Mutating a minibinder against a Cladophialophora GAF domain-containing protein

Target sequence: MYHALPPAVAPQAAGVNWAGFYVRDPAAPATRLVLGPFMGKVACQTITLGKGVCGTAAAAAPAGDDGAPGKSLVVPDVEAFPGHIACDGDTKSEIVVPIRAGGKVVGVIDIDCTQLNGFDEQDREGLEKVAALLGSSCDW

Starting binder sequence: SKVLEKLLELLDDLIDDPDAKEEEKRYVREAAEAAEEGDEDERERELRAALALIVAYLEWRRKKR

Here is the predicted structure of the unmutated complex.
Amino acid sequence: MYHALPPAVAPQAAGVNWAGFYVRDPAAPATRLVLGPFMGKVACQTITLGKGVCGTAAAAAPAGDDGAPGKSLVVPDVEAFPGHIACDGDTKSEIVVPIRAGGKVVGVIDIDCTQLNGFDEQDREGLEKVAALLGSSCDW
Amino acid sequence: SKVLEKLLELLDDLIDDPDAKEEEKRYVREAAEAAEEGDEDERERELRAALALIVAYLEWRRKKR
């Protein structure tokens, strides 16, 4: 299992209380994500696909005929998100961006903030570029 | 690593501020260096470098607001 990055190597953005990855659990790749590298308090070790913000983002079906599984979620208020699972009670807003490799979701980027409306569409666009780079360049 | 070089190139694209780019690049390199000291596999190290880029980008975005 992954551990938190040391504070000296990972400065925190204002209000962000958690940042990290969940990746497909090799023991249950169809149903579960497992905690990858992260910064912040020890969080949920696993995420069930379809549950919570991360599980919903990773499990989203392609809309229309675009064919791409998964969907980025910009959640301005986690208390208003149906089925939100609070791994950290201090979190007020969250952004989750899927990482895709070979046409399938292999993981997610997950960032939490202690303030409402902590993330916007420009944040999403930048994180989607990081996710695309990771999906095409890392070995999954 | 090739993934680190790609991450640094992406950072140049994401941050349109020459002074911030150099500071953020230094931070990402230092975080990647610290990850090399662990006994982690290559993907783990690559994800840690990407996490540093993500934090740097979000910090820059908030300063700009």
């Amino acid at each position: 299992m992954y551990h938190a990055l040391p504070p000296a190597v990972a400065p925190q953005a204002a209000g962000v209380n958690w940042a990290g990855f969940y990746v497909r659990d090799p023991a249950a790749p169809a149903t579960r994500l497992v905690l990858g590298p992260f910064m912040g308090k020890v969080a949920c070790q696993t995420i069930t696909l379809g549950k919570g913000v991360c599980g919903t983002a990773a499990a989203a079906a392609p809309a229309g005929d675009d064919g791409a599984p998964g969907k980025s979620l910009v959640v301005p208020d986690v208390e208003a998100f149906p089925g939100h699972i609070a791994c950290d009670g201090d979190t007020k807003s969250e952004i989750v961006v899927p990482i895709r490799a070979g046409g399938k979701v292999v993981g997610v980027i997950d960032i939490d903030c202690t303030q409402l409306n902590g993330f916007d569409e420009q944040d999403r666009e930048g994180l989607e570029k990081v996710a695309a780079l990771l999906g095409s360049s890392c070995d999954w | 690593s090739k993934v680190l070089e790609k991450l640094l190139e992406l950072l140049d694209d994401l941050i349109d501020d020459p002074d911030a780019k150099e500071e953020e690049k230094r931070y990402v390199r230092e975080a990647a260096e610290a990850a090399e000291e662990g006994d982690e596999d290559e993907r783990e190290r690559e994800l840690r470098a990407a996490l540093a880029l993500i934090v740097a980008y979000l910090e820059w975005r908030r300063k700009k607001r």

The target is a GAF domain-containing protein from Cladophialophora, possibly a single domain of it. The site has a hydrophobic floor of strand residues, including Phe21, Met39 and Ile111, beside a helix bearing Asp123, Val130 and Leu133. Loops near both ends of the chain form the rim. The binder has 65 residues in three helices, with the third lying across the floor.

Every structure and outcome here is predicted, and none is measured. Mutated residues belong to the binder, and the residues they touch belong to the target.

Round 1. Arg48Tyr replaces an arginine lying against Leu5 and Pro37, and Tyr57Phe removes a hydroxyl bonded to the Gln122 backbone. Predicted affinity is essentially unchanged, so the starting design remains the running best. Tyr48 gains a hydrogen bond to His3 while position 57 loses one, and the effects may cancel.

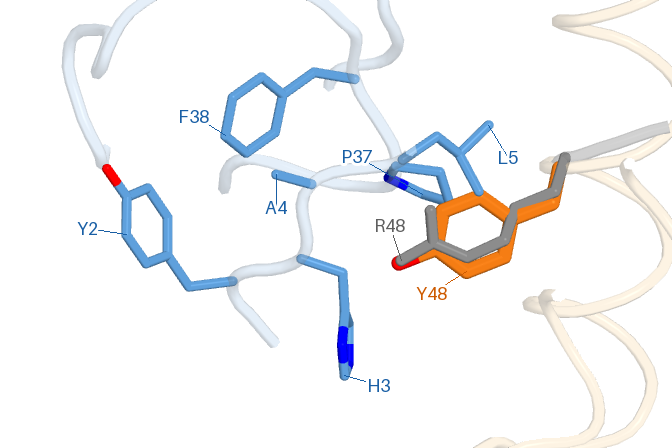
Arg48Tyr near His3, Leu5 and Pro37, with the old side chain gray, the new one orange and target residues blue. The close-ups each come from a single predicted structure, whose polar contacts are dashed; the text goes by what most predictions agree on, which may be fewer bonds.

Round 2. Arg43Leu changes a residue touching Trp140 and the Asp139 backbone, and Leu51Val shortens one seated on Ala19, Gly20, Phe21, Phe38 and Met39. The pair comes out behind in the prediction. Leu43 cannot make the backbone hydrogen bond, and Val51 no longer reaches Ala19 or Gly20. Either loss could be responsible.

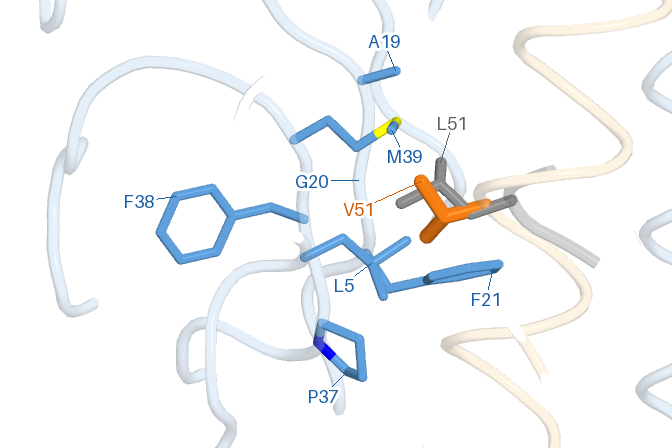
Leu51Val beside target Ala19, Phe21 and Met39.

Round 3. Leu7Ala and Glu46Gln alter contacts with Leu133 and Cys138, respectively, while Leu51Ile reshapes the leucine on the floor. Predicted affinity is much lower. Gln46 keeps its contact, but Ala7 only grazes Leu133 and Ile51 misses Ala19 and Gly20, suggesting that hydrophobic shape matters.

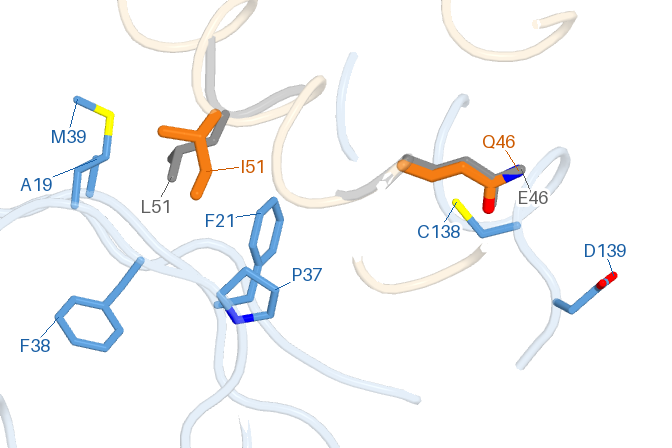
Leu51Ile and Glu46Gln with target Phe21, Met39 and Cys138.

Round 4. Glu44Ala trims a side chain resting on Pro37, and Leu47Tyr enlarges one among Phe21, Pro37, Leu134 and Trp140. Together they are predicted to destabilize the complex greatly. Ala44 scarcely reaches Pro37, and Tyr47 trades Leu134 for Cys138. A bulky ring with a polar tip may fit this pocket poorly.

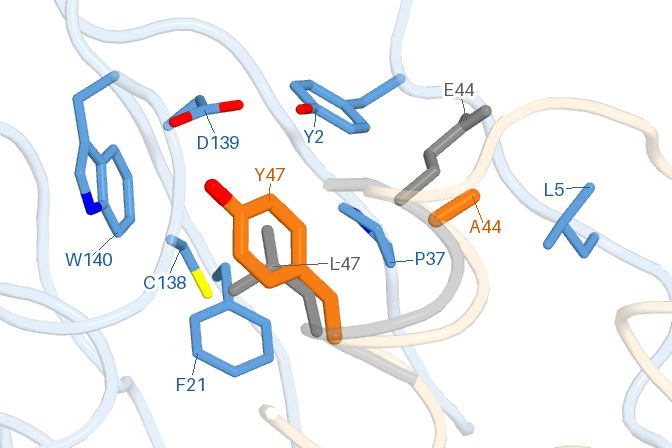
Leu47Tyr and Glu44Ala with target Phe21, Pro37 and Trp140.

Round 5. Ala34Trp enlarges a second-helix residue that just brushes Val9, and Ala56Gly changes one without a lasting contact. The design comes out ahead in the prediction and becomes the running best. Trp34 rests on Pro6, while Gly56 still has no partner. Covering proline with an aromatic ring plausibly helps, although neither mutation is tested alone.

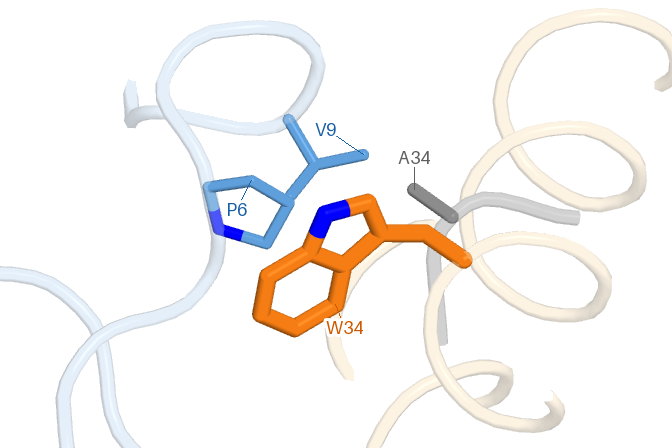
Ala34Trp beside target Pro6 and Val9.

Round 6. Leu47Tyr returns to the pocket by Phe21, now with Leu58Phe, whose leucine touches Ile111 and Asp123. Predicted affinity falls sharply. Phe58 adds Phe119 and Leu127, but Tyr47 again loses Leu134 and, as in round 4, binder Arg43 leaves Trp140. The repetition casts suspicion on the tyrosine.

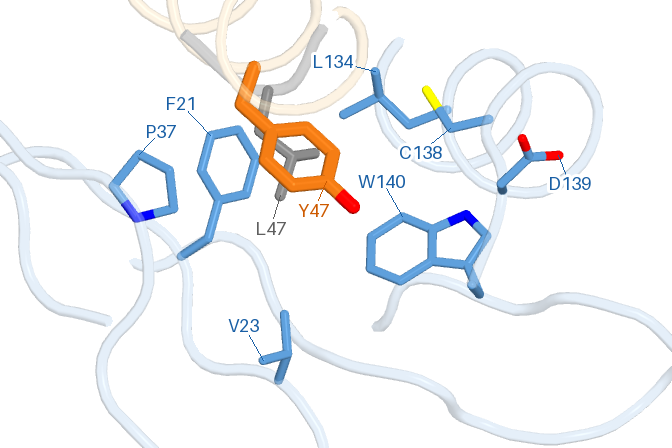
Leu47Tyr among target Phe21, Leu134 and Trp140.

Round 7. Ile54Met changes a residue surrounded by Phe21, Ile109, Ile111, Leu127 and Val130, and Arg62Lys one bonded to the Ala14 and Gly118 backbones. The prediction is about level, and neither is kept. Met54 loses only Ile111, and Lys62 retains the Gly118 bond, so these similar side chains appear tolerated.

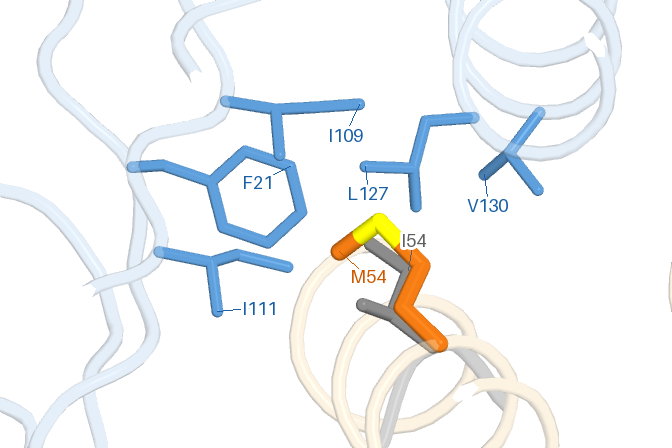
Ile54Met among target Phe21, Ile109 and Leu127.

Round 8. Glu44Thr alters a residue now touching Tyr2, and Arg48Tyr again replaces the arginine on Leu5 and Pro37. The pair is predicted to stabilize the complex and joins the running best. Both keep those contacts, and Tyr48 bonds to the His3 backbone, which may secure the rim. Because round 1 brought no gain, tyrosine alone cannot be credited.

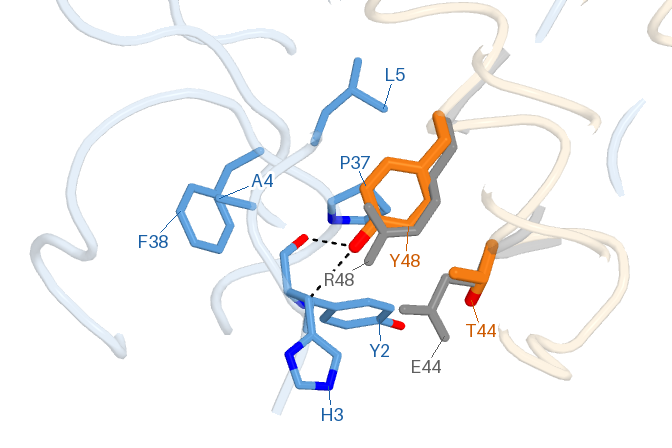
Arg48Tyr and Glu44Thr with target Tyr2, His3 and Pro37.

Round 9. Lys6Tyr replaces a lysine bonded to Ser137, Leu47Ala shrinks the pocket leucine, and Arg61Val replaces an arginine salt-bridged to Asp120 and Asp123. The design comes out far behind in the prediction. The Ser137 bond and both bridges disappear, and Ala47 touches only Pro37. Lost burial and lost charge pairing probably both contribute.

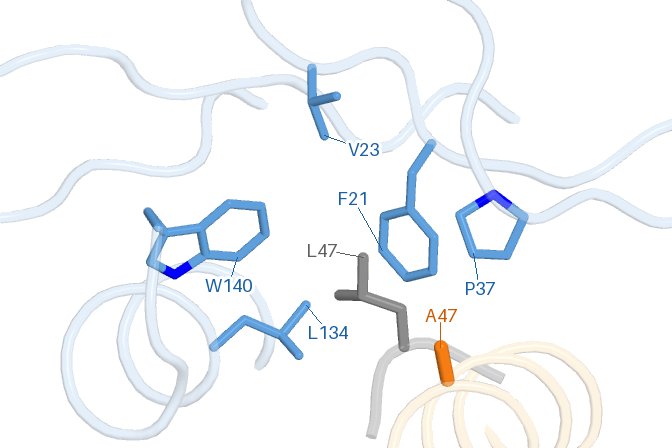
Leu47Ala with target Phe21, Pro37 and Trp140.

Round 10. Leu10Phe enlarges a residue against Lys129, Val130 and Leu133, and Ala31Ser adds a hydroxyl beside Leu5. Predicted affinity is lower. Both keep their partners, so local contacts explain little, although binder Tyr57 loses its hold on the target helix, possibly through a shift in seating.

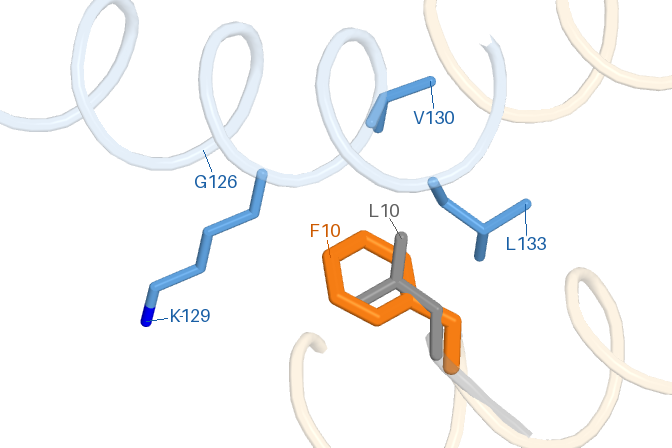
Leu10Phe against target Lys129, Val130 and Leu133.

Round 11. Leu7Val shortens a residue on Leu133, and Arg61Asp reverses the charge facing Asp120 and Asp123. The pair is predicted to destabilize the complex severely. Neither new residue holds a contact, and the target's aspartates would be expected to repel Asp61.

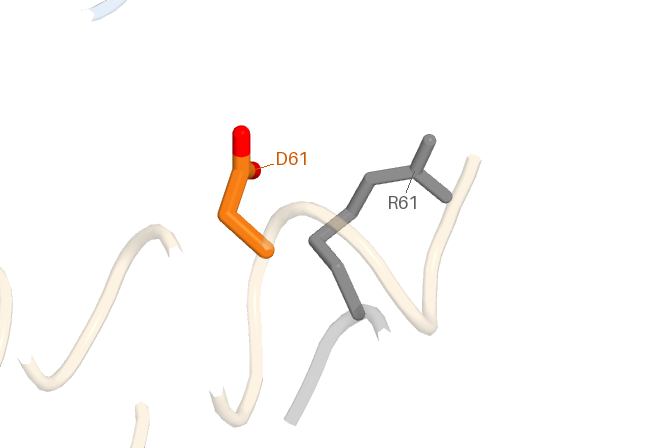
Arg61Asp, with the old binder laid onto the new pose and no target residue close enough to draw.

Round 12. Leu14Gln changes a residue skimming Gly126, Lys129 and Val130; Leu47Phe, the leucine by Phe21; and Arg62Gln, the arginine bonded to Ala14 and Gly118. The trio comes out behind in the prediction. Gln14 bonds to the Gly126 backbone and Phe47 keeps all the pocket contacts, but Gln62 loses Gly118. No single cause stands out.

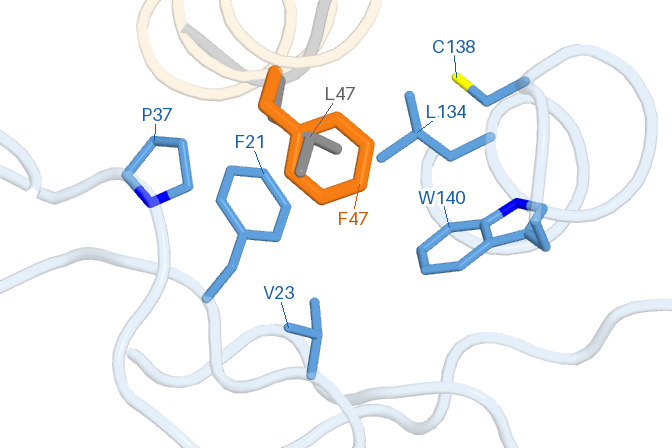
Leu47Phe among target Phe21, Leu134 and Trp140.

Round 13. Leu14Glu puts a charge where leucine skims Lys129, and Leu58Ile reshapes a residue now touching Ile111, Phe119, Asp123 and Leu127. Predicted affinity drops. Glu14 forms a salt bridge with Lys129, but Ile58 retains only Asp123. The new ion pair apparently cannot repay the lost hydrophobic packing.

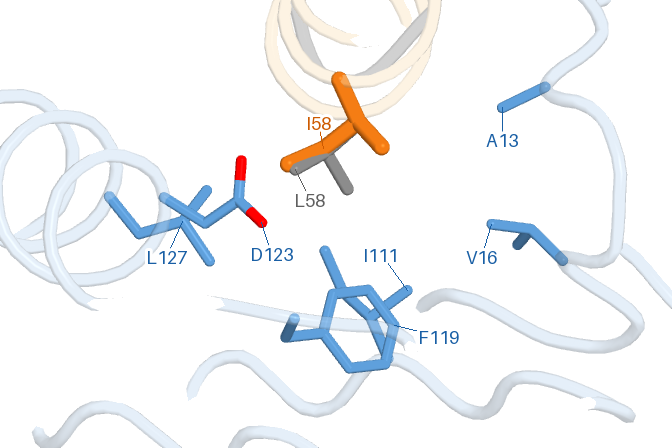
Leu58Ile with target Ile111, Phe119 and Asp123.

Round 14. Arg43Tyr replaces the arginine bonded to Asp139, Leu51Tyr the leucine on the floor, and Val55Leu a valine on Pro11, Gln12 and Met39. Predicted affinity is far lower. Tyr43 loses the hydrogen bond, Tyr51 trades Gly20 for Leu5, and Leu55 reaches Ala19. Two enlarged neighbors may crowd the floor.

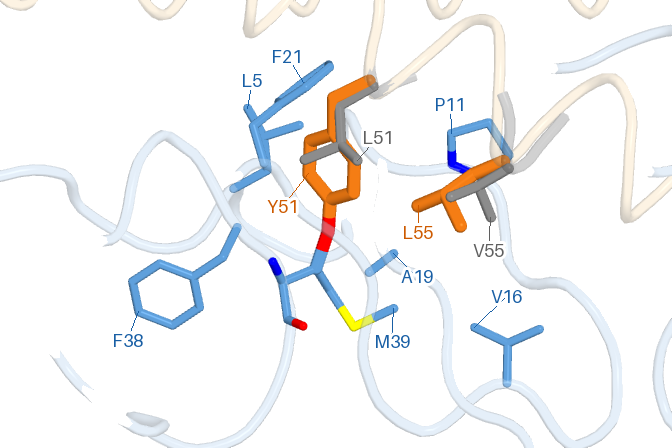
Leu51Tyr and Val55Leu with target Pro11, Ala19 and Met39.

Round 15. Gly38Arg adds a side chain at a position with no regular partner. Glu59Ala and Arg62Ile replace residues bonded to the Ala14 backbone, the arginine also to Gly118. Predicted affinity is higher, and all three are carried forward. Arg38 lies against His3 and hydrogen-bonds to it, while Ala59 and Ile62 touch Ala13 and Ala14, respectively. The new rim contact may outweigh the lost bonds, or those bonds may have been worth little.

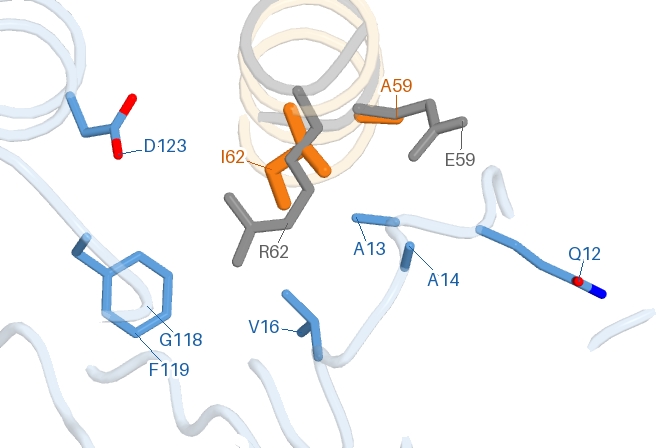
Arg62Ile and Glu59Ala near target Ala13, Ala14 and Gly118.

Round 16. Leu7Ile alters the Leu133 contact, and Arg43Trp replaces the arginine along Cys138, Asp139 and Trp140. The prediction hardly moves, and the running best stands. Trp43 keeps the Asp139 bond and adds Tyr2, Val23 and Pro37. That gain may be offset as Ile7 draws back from Leu133 and binder Leu47 loses Leu134.

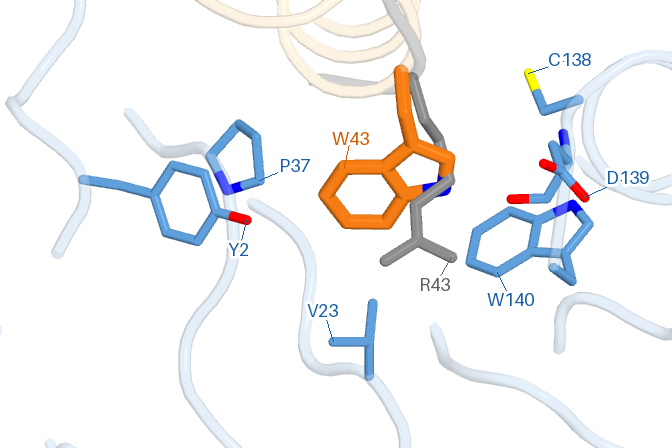
Arg43Trp with target Tyr2, Pro37 and Trp140.

Round 17. Leu53Met and Gly56Leu change residues that graze Val130 and Pro11, respectively, and Ala59Tyr enlarges one on Ala13. The design falls far behind in the prediction. Only Tyr59 finds a partner, Pro11, while binder Ala31, Trp34 and Arg38 lose some rim packing. The added bulk may displace the second helix.

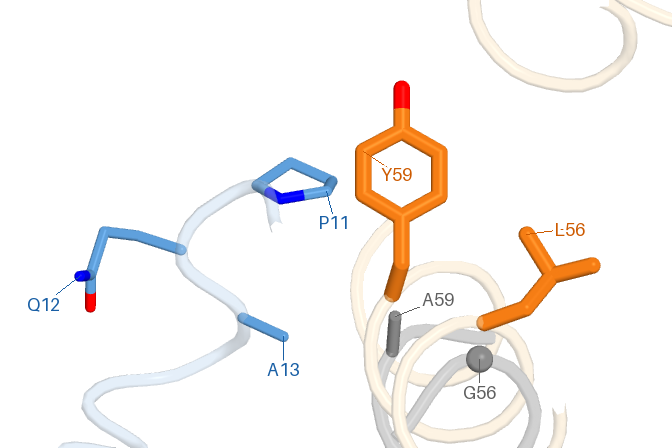
Ala59Tyr and Gly56Leu near target Pro11, Gln12 and Ala13.

Round 18. Lys6Ile and Tyr57Gln replace hydrogen-bond partners of Ser137 and Gln122, and Arg61Lys alters the residue bridging Asp120 and Asp123. The set is predicted to destabilize the complex strongly. Both hydrogen bonds vanish, and Lys61 pairs only with Asp123, suggesting that arginine's broad guanidinium group spans the two acids better.

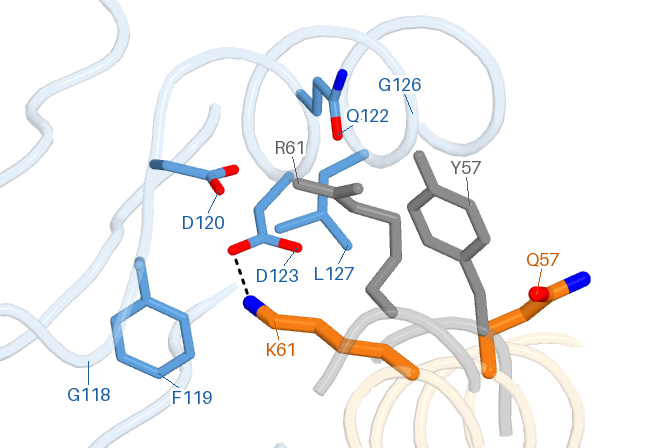
Arg61Lys and Tyr57Gln with target Asp120, Gln122 and Asp123.

The best design overall comes from round 15 and carries Ala34Trp, Gly38Arg, Glu44Thr, Arg48Tyr, Ala56Gly, Glu59Ala and Arg62Ile. It is far ahead of the start in the prediction, and its interface is modelled with confidence.

Final binder sequence: SKVLEKLLELLDDLIDDPDAKEEEKRYVREAAEWAEERDEDERTRELYAALALIVGYLAWRIKKR

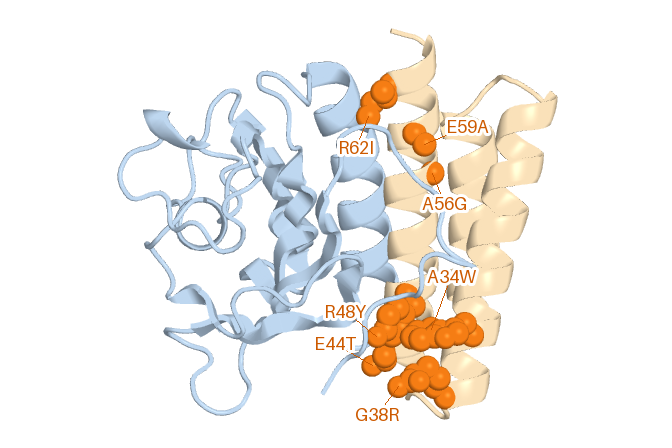
The final complex, with the target pale blue, the binder pale orange and side chains that differ from the start as orange spheres.

For this target, the predictions favor a hydrophobic stripe of binder Leu47, Leu51, Ile54 and Leu58, supported by Leu7 and Leu10 against the target helix. They also favor Arg61 facing the two aspartates, with hydrogen bonds from Lys6 and Tyr57. The improved designs leave this core intact and add rim contacts through aromatic Trp34 and Tyr48 and the long, polar Arg38. Positions 43, 54 and 62 appear to allow some variation.

Since mutations always come in groups, lessons about single positions remain inferences. Even so, the predictions argue against shrinking, enlarging or rebranching the stripe's leucines, replacing Arg61, or adding bulk at positions 56 and 59 together.